# Reading an antibody interface with chicken ARHGAP19

The target is Rho GTPase-activating protein 19 (ARHGAP19) from the chicken, Gallus gallus, and the sequence used here may cover just one domain. The binding site is mostly helical, with several lysines set among glutamines and a tyrosine.

Target sequence: MSLKRKEKGVVFGSPLTEEGIAQVSQLIEYLHKNLRAEGLFRVPGNSIRQQILKDALNSGTDIDLDSGEFHSNDVATLLKMFLGELPEPLLTHKHFHAHLKIADLTLFDEKGNKTSTPDKERQIEALQLLFLILPAPNRSLLKLLLDLLYQTAKKQDKNKMSAHNLALMFAPHILWPRNVTANDLQENITKLNNGVTFMIKHSQKLF

The binder is an antibody Fv, which starts as: VH: EVQLVQSGAEVKKPGESLKISCKGSGYSFNSYWIEWVRQMPGKGLEWMGRIFPHDEDTKYEKNFKGQVTISADKSISTAYLQWSSLKASDTAMYYCARQLWDYYFDYWGQGTLVTVSS VL: EIVLTQSPGTLSLSPGERATLSCRSSQSLLHSEGKTYLHWYQQKPGQAPRLLIYEVSNRFSGIPDRFSGSGSGTDFTLTISRLEPEDFAVYYCMQGTHYPLTFGGGTKVEIK

The predicted pose of the binder on its target:
Amino acid sequence: MSLKRKEKGVVFGSPLTEEGIAQVSQLIEYLHKNLRAEGLFRVPGNSIRQQILKDALNSGTDIDLDSGEFHSNDVATLLKMFLGELPEPLLTHKHFHAHLKIADLTLFDEKGNKTSTPDKERQIEALQLLFLILPAPNRSLLKLLLDLLYQTAKKQDKNKMSAHNLALMFAPHILWPRNVTANDLQENITKLNNGVTFMIKHSQKLF
Amino acid sequence: EVQLVQSGAEVKKPGESLKISCKGSGYSFNSYWIEWVRQMPGKGLEWMGRIFPHDEDTKYEKNFKGQVTISADKSISTAYLQWSSLKASDTAMYYCARQLWDYYFDYWGQGTLVTVSS
Amino acid sequence: EIVLTQSPGTLSLSPGERATLSCRSSQSLLHSEGKTYLHWYQQKPGQAPRLLIYEVSNRFSGIPDRFSGSGSGTDFTLTISRLEPEDFAVYYCMQGTHYPLTFGGGTKVEIK
């Protein structure tokens, strides 16, 4: 006997599928048309309108985001919620420590001291390999997401969102450890943010 | 190999129109800002403006706004700088350049010399 | 608008000598993100400029290690440790921290 686990086709909080990507792609397409919104991804949307959108996505209903009913901040917040509510992070638990090691591939100064400047070639090569071994749905959505964030950061003069600011907003929604300790958070938060910043800035070369 | 190849030198009279080009290859042209820089004879470098070919978003330095038009055709990876009515003071070398990140220009076109004389 | 003042205007030196080029900004070039968008370009006679140094001190790919940059805030320096014959050119600093983007007036490095 198989009990019904849910009464609707729930996309939020469920494993990532092609159907889920198709639904979330509506949000991504809308956001590509709204890249100039000041504070995009940082300024929260309206919780009531967000719940309406969430319910529509979970029912599999196509959404007319161009109706004027919704604000870009509603859609932006909902995208972050979708990513953060996945049962496993988009970048996967399995690769958490790999991402820390990649972000630590930095240059040395003339005195031989390690800097915070990324070793561009080595990080790109490592990320290309790591992205190739992601599950196919994860890699597909990651590509769409990083392209959106890249294009948003290119408009930072208008929207005030640098690649670094976007990384701060998105890193906790796409990469977290299976078991979090205070030491892991303190030691690793800067590396994680720098790693996601690098992914955004170089997304054109990662896929 | 990243390349920006500009159209050839132009000799024009005051009042004539002109459109010069900058064609990018070896990279994802639509995803990088193209910057235009003027160098008057014997002078330094002046930033004129920029375009993001993906959505044709443009920005002009204040003294060039309304004096030139910056455009792009992303289907052929080409950016343009255009005058509707040239002046003798427009005589200069014009460069296009690609902005990578952090506002630096990593690759430059070879330049287009524009000479405007009666 | 940010004025970048380069000095000296002309620097007459022999091959093998050390060149020190100054760029001073009318305002701090430290961006609110914590980075300093001060860059250096070389322009040889009859050629387009090329990028040497980005963000004060980072050498661009393919640039020899005799080129180095330093500085902070409003004061920046480009150093060529041992001039080679191909280094005789005009050097420009450029800032990207403030709109509009602006270039310095250039320093010409010429053979003594």

Every structure and binding outcome here is computed, and none is measured. Binder residues carry a VH or VL label, and numbering runs sequentially along each chain instead of following an antibody scheme. Each variant is made from the best design so far, called the template, and compared with it.

At the start, the VH loops meet the target mainly from Y150 to D157 and at K201. VL E33 hydrogen-bonds to target S162, while VL K35 lies near the like charge of target K201.

## CDR-H1 and CDR-H2 side by side

Given VH N30R, the model expects greatly improved binding. In CDR-H1, the asparagine has no steady contact with the target, and the arginine only grazes target D147 and Q151. A long, positive side chain may benefit from the nearby aspartate, but such light contact does not explain so large a gain. This variant becomes the template.

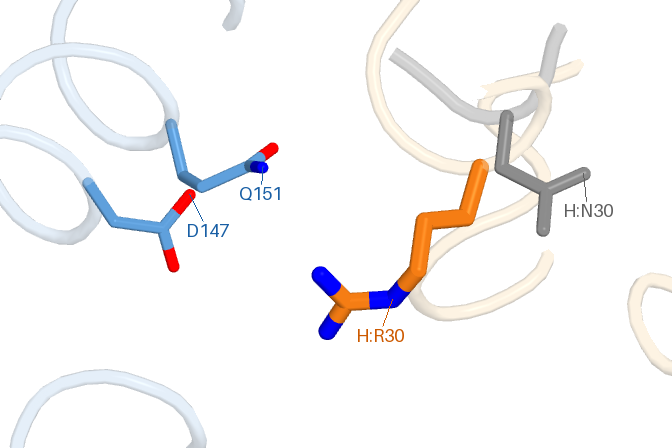
VH N30R is shown near target D147 and Q151, with the old side chain gray, the new one orange and target residues blue. Dashes in these pictures mark polar contacts in a single prediction; some don't hold up in repeat predictions, and the text doesn't count them.

The VH D55N variant is predicted to bind about as well as the template. The CDR-H2 aspartate forms a salt bridge with target K155, which neutral asparagine cannot do. The binder adopts a different pose, where the asparagine hydrogen-bonds to the backbone of target P177 and rests against target N179. The tie therefore compares different arrangements and says little about the salt bridge's worth. The template is kept.

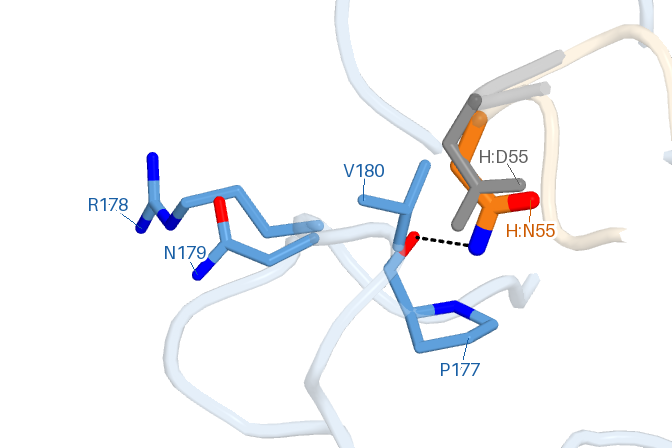
VH D55N is shown with target P177, R178, N179 and V180, with the old binder laid onto the new pose.

If you make VH S31Q, predicted binding falls sharply. This CDR-H1 serine sits against target Y150, hydrogen-bonds to it through the backbone, and also bonds to target Q151 and Q204. With glutamine, the binder cannot be placed reliably. The longer side chain probably does not fit this close approach, and the serine stays.

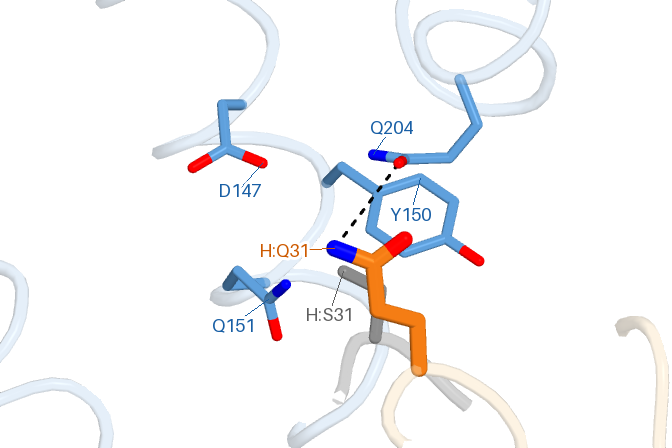
VH S31Q is shown with target D147, Y150, Q151 and Q204.

## CDR-H3 and CDR-H2 around target K154

Given VH W101Y, binding is expected to be much weaker. The CDR-H3 tryptophan lies against target Y150, A153, K154 and K201, and hydrogen-bonds to the backbone of that last lysine. Lysines have long hydrocarbon stems, so even a charged patch can cradle a broad ring. Tyrosine yields no dependable pose, suggesting that aromatic character alone is not enough.

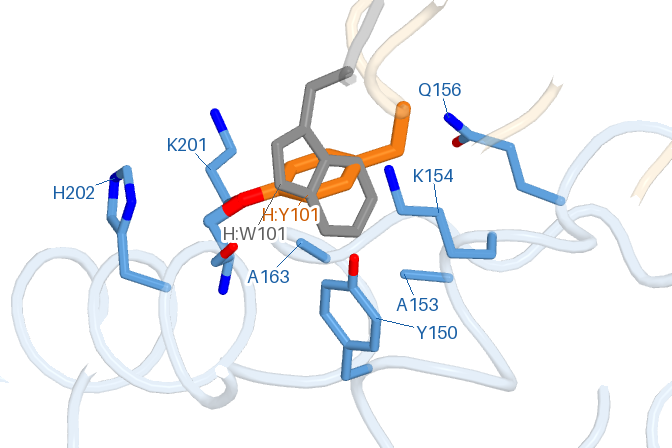
VH W101Y is shown among target residues including Y150, A153, K154 and K201.

Set against the template, the VH D55S variant is computed to bind about equally. The salt bridge to target K155 goes, and the pose changes again. The serine touches target P177 and makes a backbone-to-backbone hydrogen bond with target V180. As with asparagine, the alternative placement offers no advantage, so the aspartate stays.

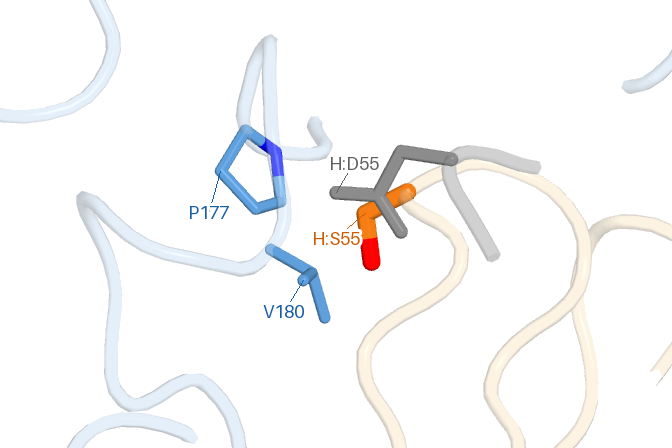
VH D55S is shown with target P177 and V180, with the old binder laid onto the new pose.

If you make VH W101E, modelled binding drops steeply. A negative charge might seem a natural partner for target K154 and K201, yet no trustworthy pose emerges. Charge apparently cannot replace the ring's packing against those lysines and target Y150 and A153.

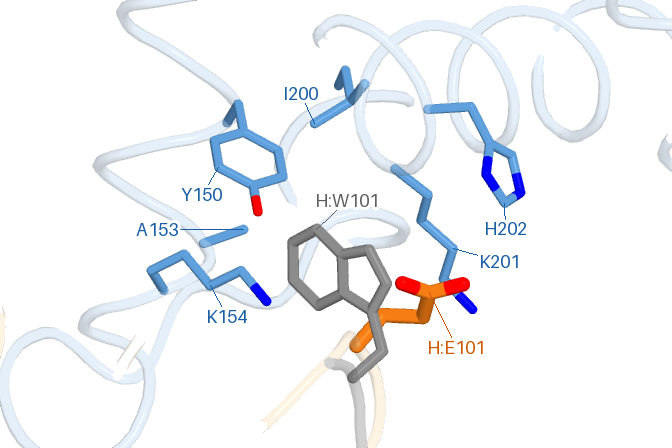
VH W101E is shown with target Y150, A153, K154, I200, K201 and H202.

Given VH F52Y, the model expects improved binding. The CDR-H2 phenylalanine rests on target Q151, K154 and K155. Tyrosine keeps the packing on the first two and adds a hydrogen bond to target Q151, against which VH H54 now also settles. Some hydrogen bonds disappear: VH S31 loses its bond to target Q151, and VH W33 and VH Q99 lose theirs to target K154. The new contacts seem to outweigh these losses, and the edit is carried forward.

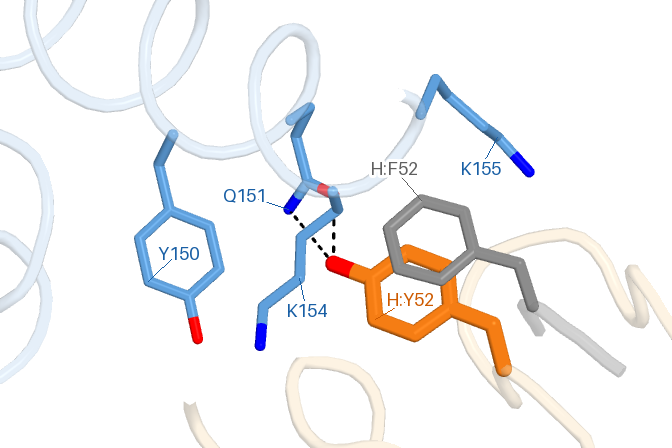
VH F52Y is shown with target Y150, Q151, K154 and K155.

The VH W101Q variant is predicted to bind far worse than the new template, and its pose is uncertain. Glutamine could in principle donate a hydrogen bond to the target K201 backbone, as tryptophan does. Like tyrosine and glutamate, however, it lacks the large fused ring, which is probably what this patch needs.

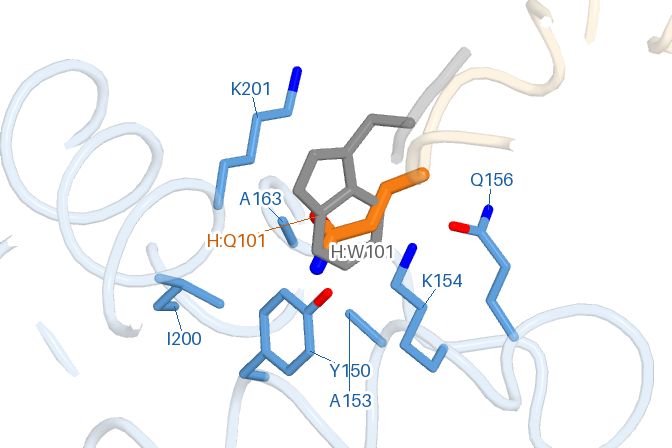
VH W101Q is shown among target residues including Y150, A153, K154 and K201.

## Along the CDR-H2 loop

If you make VH H54T, predicted binding stays about level. The histidine leans on target Q151, whereas threonine finds no lasting partner, and VH Y52 also stops packing on that glutamine. These particular contacts appear to contribute little. The template is unchanged.

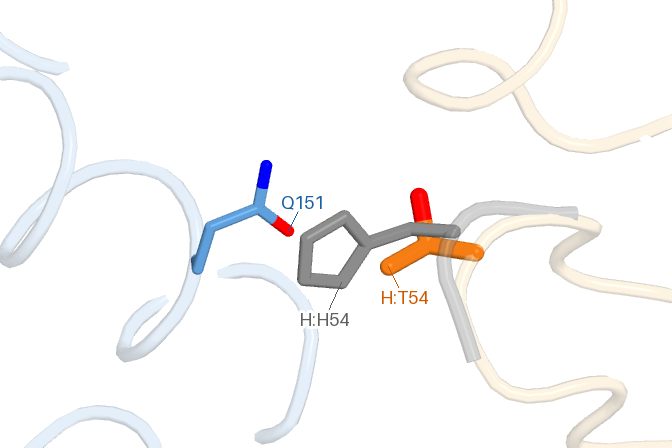
VH H54T is shown beside target Q151.

Given VH D57K, the model expects greatly diminished binding. In the template, the aspartate forms salt bridges with target K155 and K158. With lysine there is no reliable pose, plausibly because reversing the charge turns attraction into repulsion.

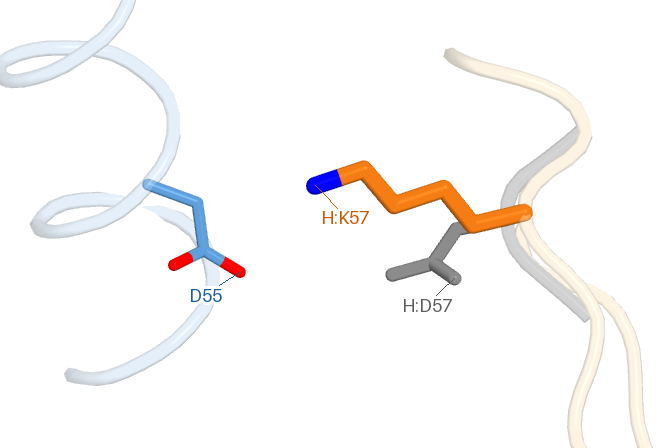
VH D57K is shown with the target's own D55, with the old binder laid onto the new pose.

The VH D55S variant, now made on the template carrying VH Y52, is predicted to bind far worse. Again the salt bridge to target K155 is lost and the pose shifts, with the serine touching target V180 and bonding to its backbone. The same edit was roughly neutral earlier. Perhaps the alternative placement cannot match the improved template, although the contacts do not settle this. An edit's outcome depends on the design that receives it.

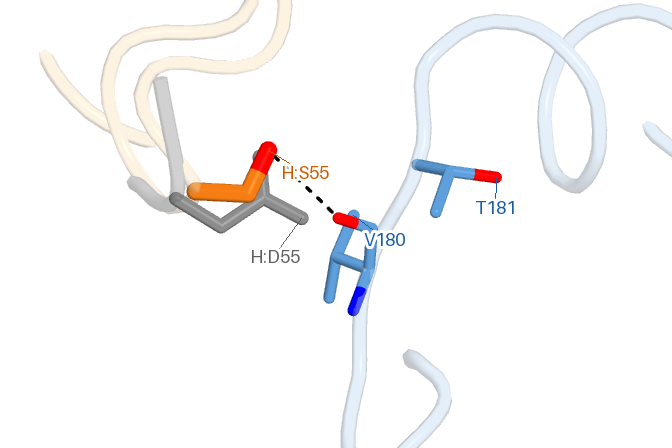
VH D55S is shown with target V180 and T181, with the old binder laid onto the new pose.

If you make VH H54W, computed binding goes up. Histidine reaches only target Q151, while tryptophan covers it and extends to the hydrophobic target L35. Since threonine changes little here, the gain may come from extra surface that neither smaller residue can bury. This variant becomes the template.

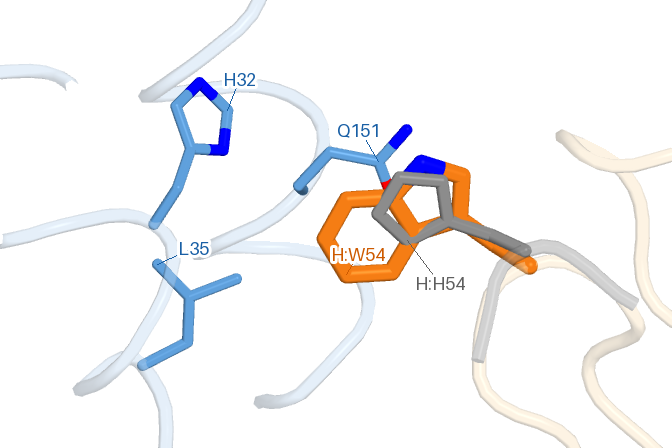
VH H54W is shown with target H32, L35 and Q151.

## The flanks of the CDR-H3 tryptophan

Given VH L100D, binding is expected to be essentially unaltered. The leucine contacts target K154 through a backbone hydrogen bond, which aspartate keeps while adding a salt bridge to the same lysine. Hydrogen bonds also appear from VH S28 to target Q204, VH S31 to target Q151 and VH W33 to the target K154 backbone, though VH S31 stops packing on target Q204. The cost of stripping water from the new charge may cancel the gains. The template keeps its leucine.

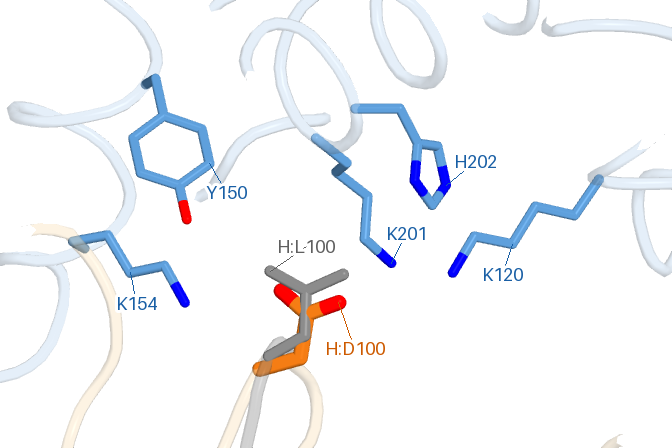
VH L100D is shown with target K120, Y150, K154, K201 and H202.

The VH D102E variant is predicted to bind worse than the template. Both acids form a salt bridge with target K201. The variant even gains packing of VH D55 on target K155, and hydrogen bonds from VH S31 to target Q151 and VL S61 to target E121. The contacts do not explain the decline, though the longer side chain may be harder to hold in place. The aspartate stays.

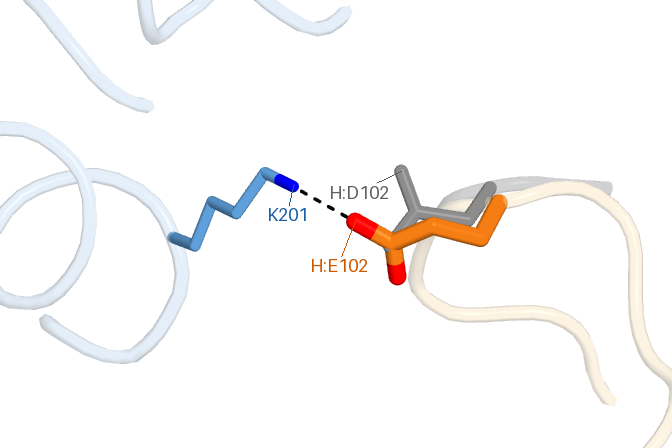
VH D102E is shown beside target K201.

If you make VH L100E, predicted binding rises slightly. Glutamate retains the backbone bond to target K154, and adds a hydrogen bond to target Y150 and a salt bridge with target K205. VH S28 and VH S31 gain the same hydrogen bonds as in the aspartate variant, so glutamate's longer reach is the likelier source of its small edge. The edit is carried forward.

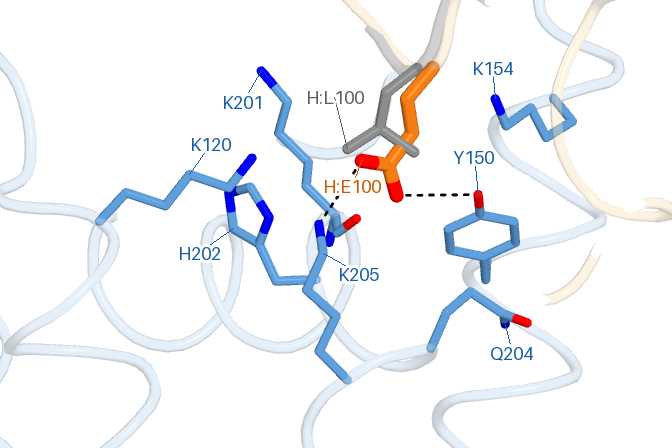
VH L100E is shown among target residues including Y150, K154, Q204 and K205.

## The whole interface

The best design combines VH N30R, F52Y, H54W and L100E. It is predicted to bind far better than the starting design, and its interface is modelled with confidence.

Final sequence: VH: EVQLVQSGAEVKKPGESLKISCKGSGYSFRSYWIEWVRQMPGKGLEWMGRIYPWDEDTKYEKNFKGQVTISADKSISTAYLQWSSLKASDTAMYYCARQEWDYYFDYWGQGTLVTVSS VL: EIVLTQSPGTLSLSPGERATLSCRSSQSLLHSEGKTYLHWYQQKPGQAPRLLIYEVSNRFSGIPDRFSGSGSGTDFTLTISRLEPEDFAVYYCMQGTHYPLTFGGGTKVEIK

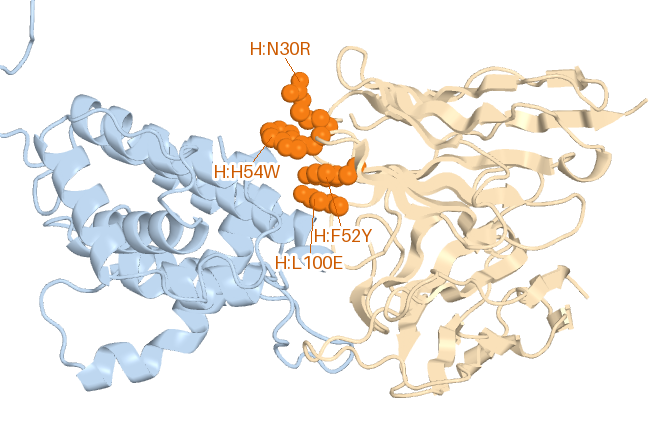
The final complex is shown with the target pale blue, the binder pale orange and side chains that differ from the start as orange spheres.

The predictions favor a binder that pairs aromatic packing with well-placed acids. Tryptophan at VH 101 covers target Y150, A153, K154 and K201, while a small serine at VH 31 fits close to target Y150 and Q204. Tyrosine at VH 52 and tryptophan at VH 54 gather around target Q151. Arginine at VH 30 is strongly favored over asparagine, for reasons the contacts leave open.

The acids answer the target's positive charges: VH D55 meets target R36 and K155, VH D57 meets target K155, VH D102 meets target K201 and, for a slight benefit, VH E100 reaches target K205. The predictions argue against replacing VH W101, enlarging VH S31 to glutamine, reversing the charge of VH D57 or lengthening VH D102. They also favor keeping the acid at VH 55, since every variant without it moves to a different pose.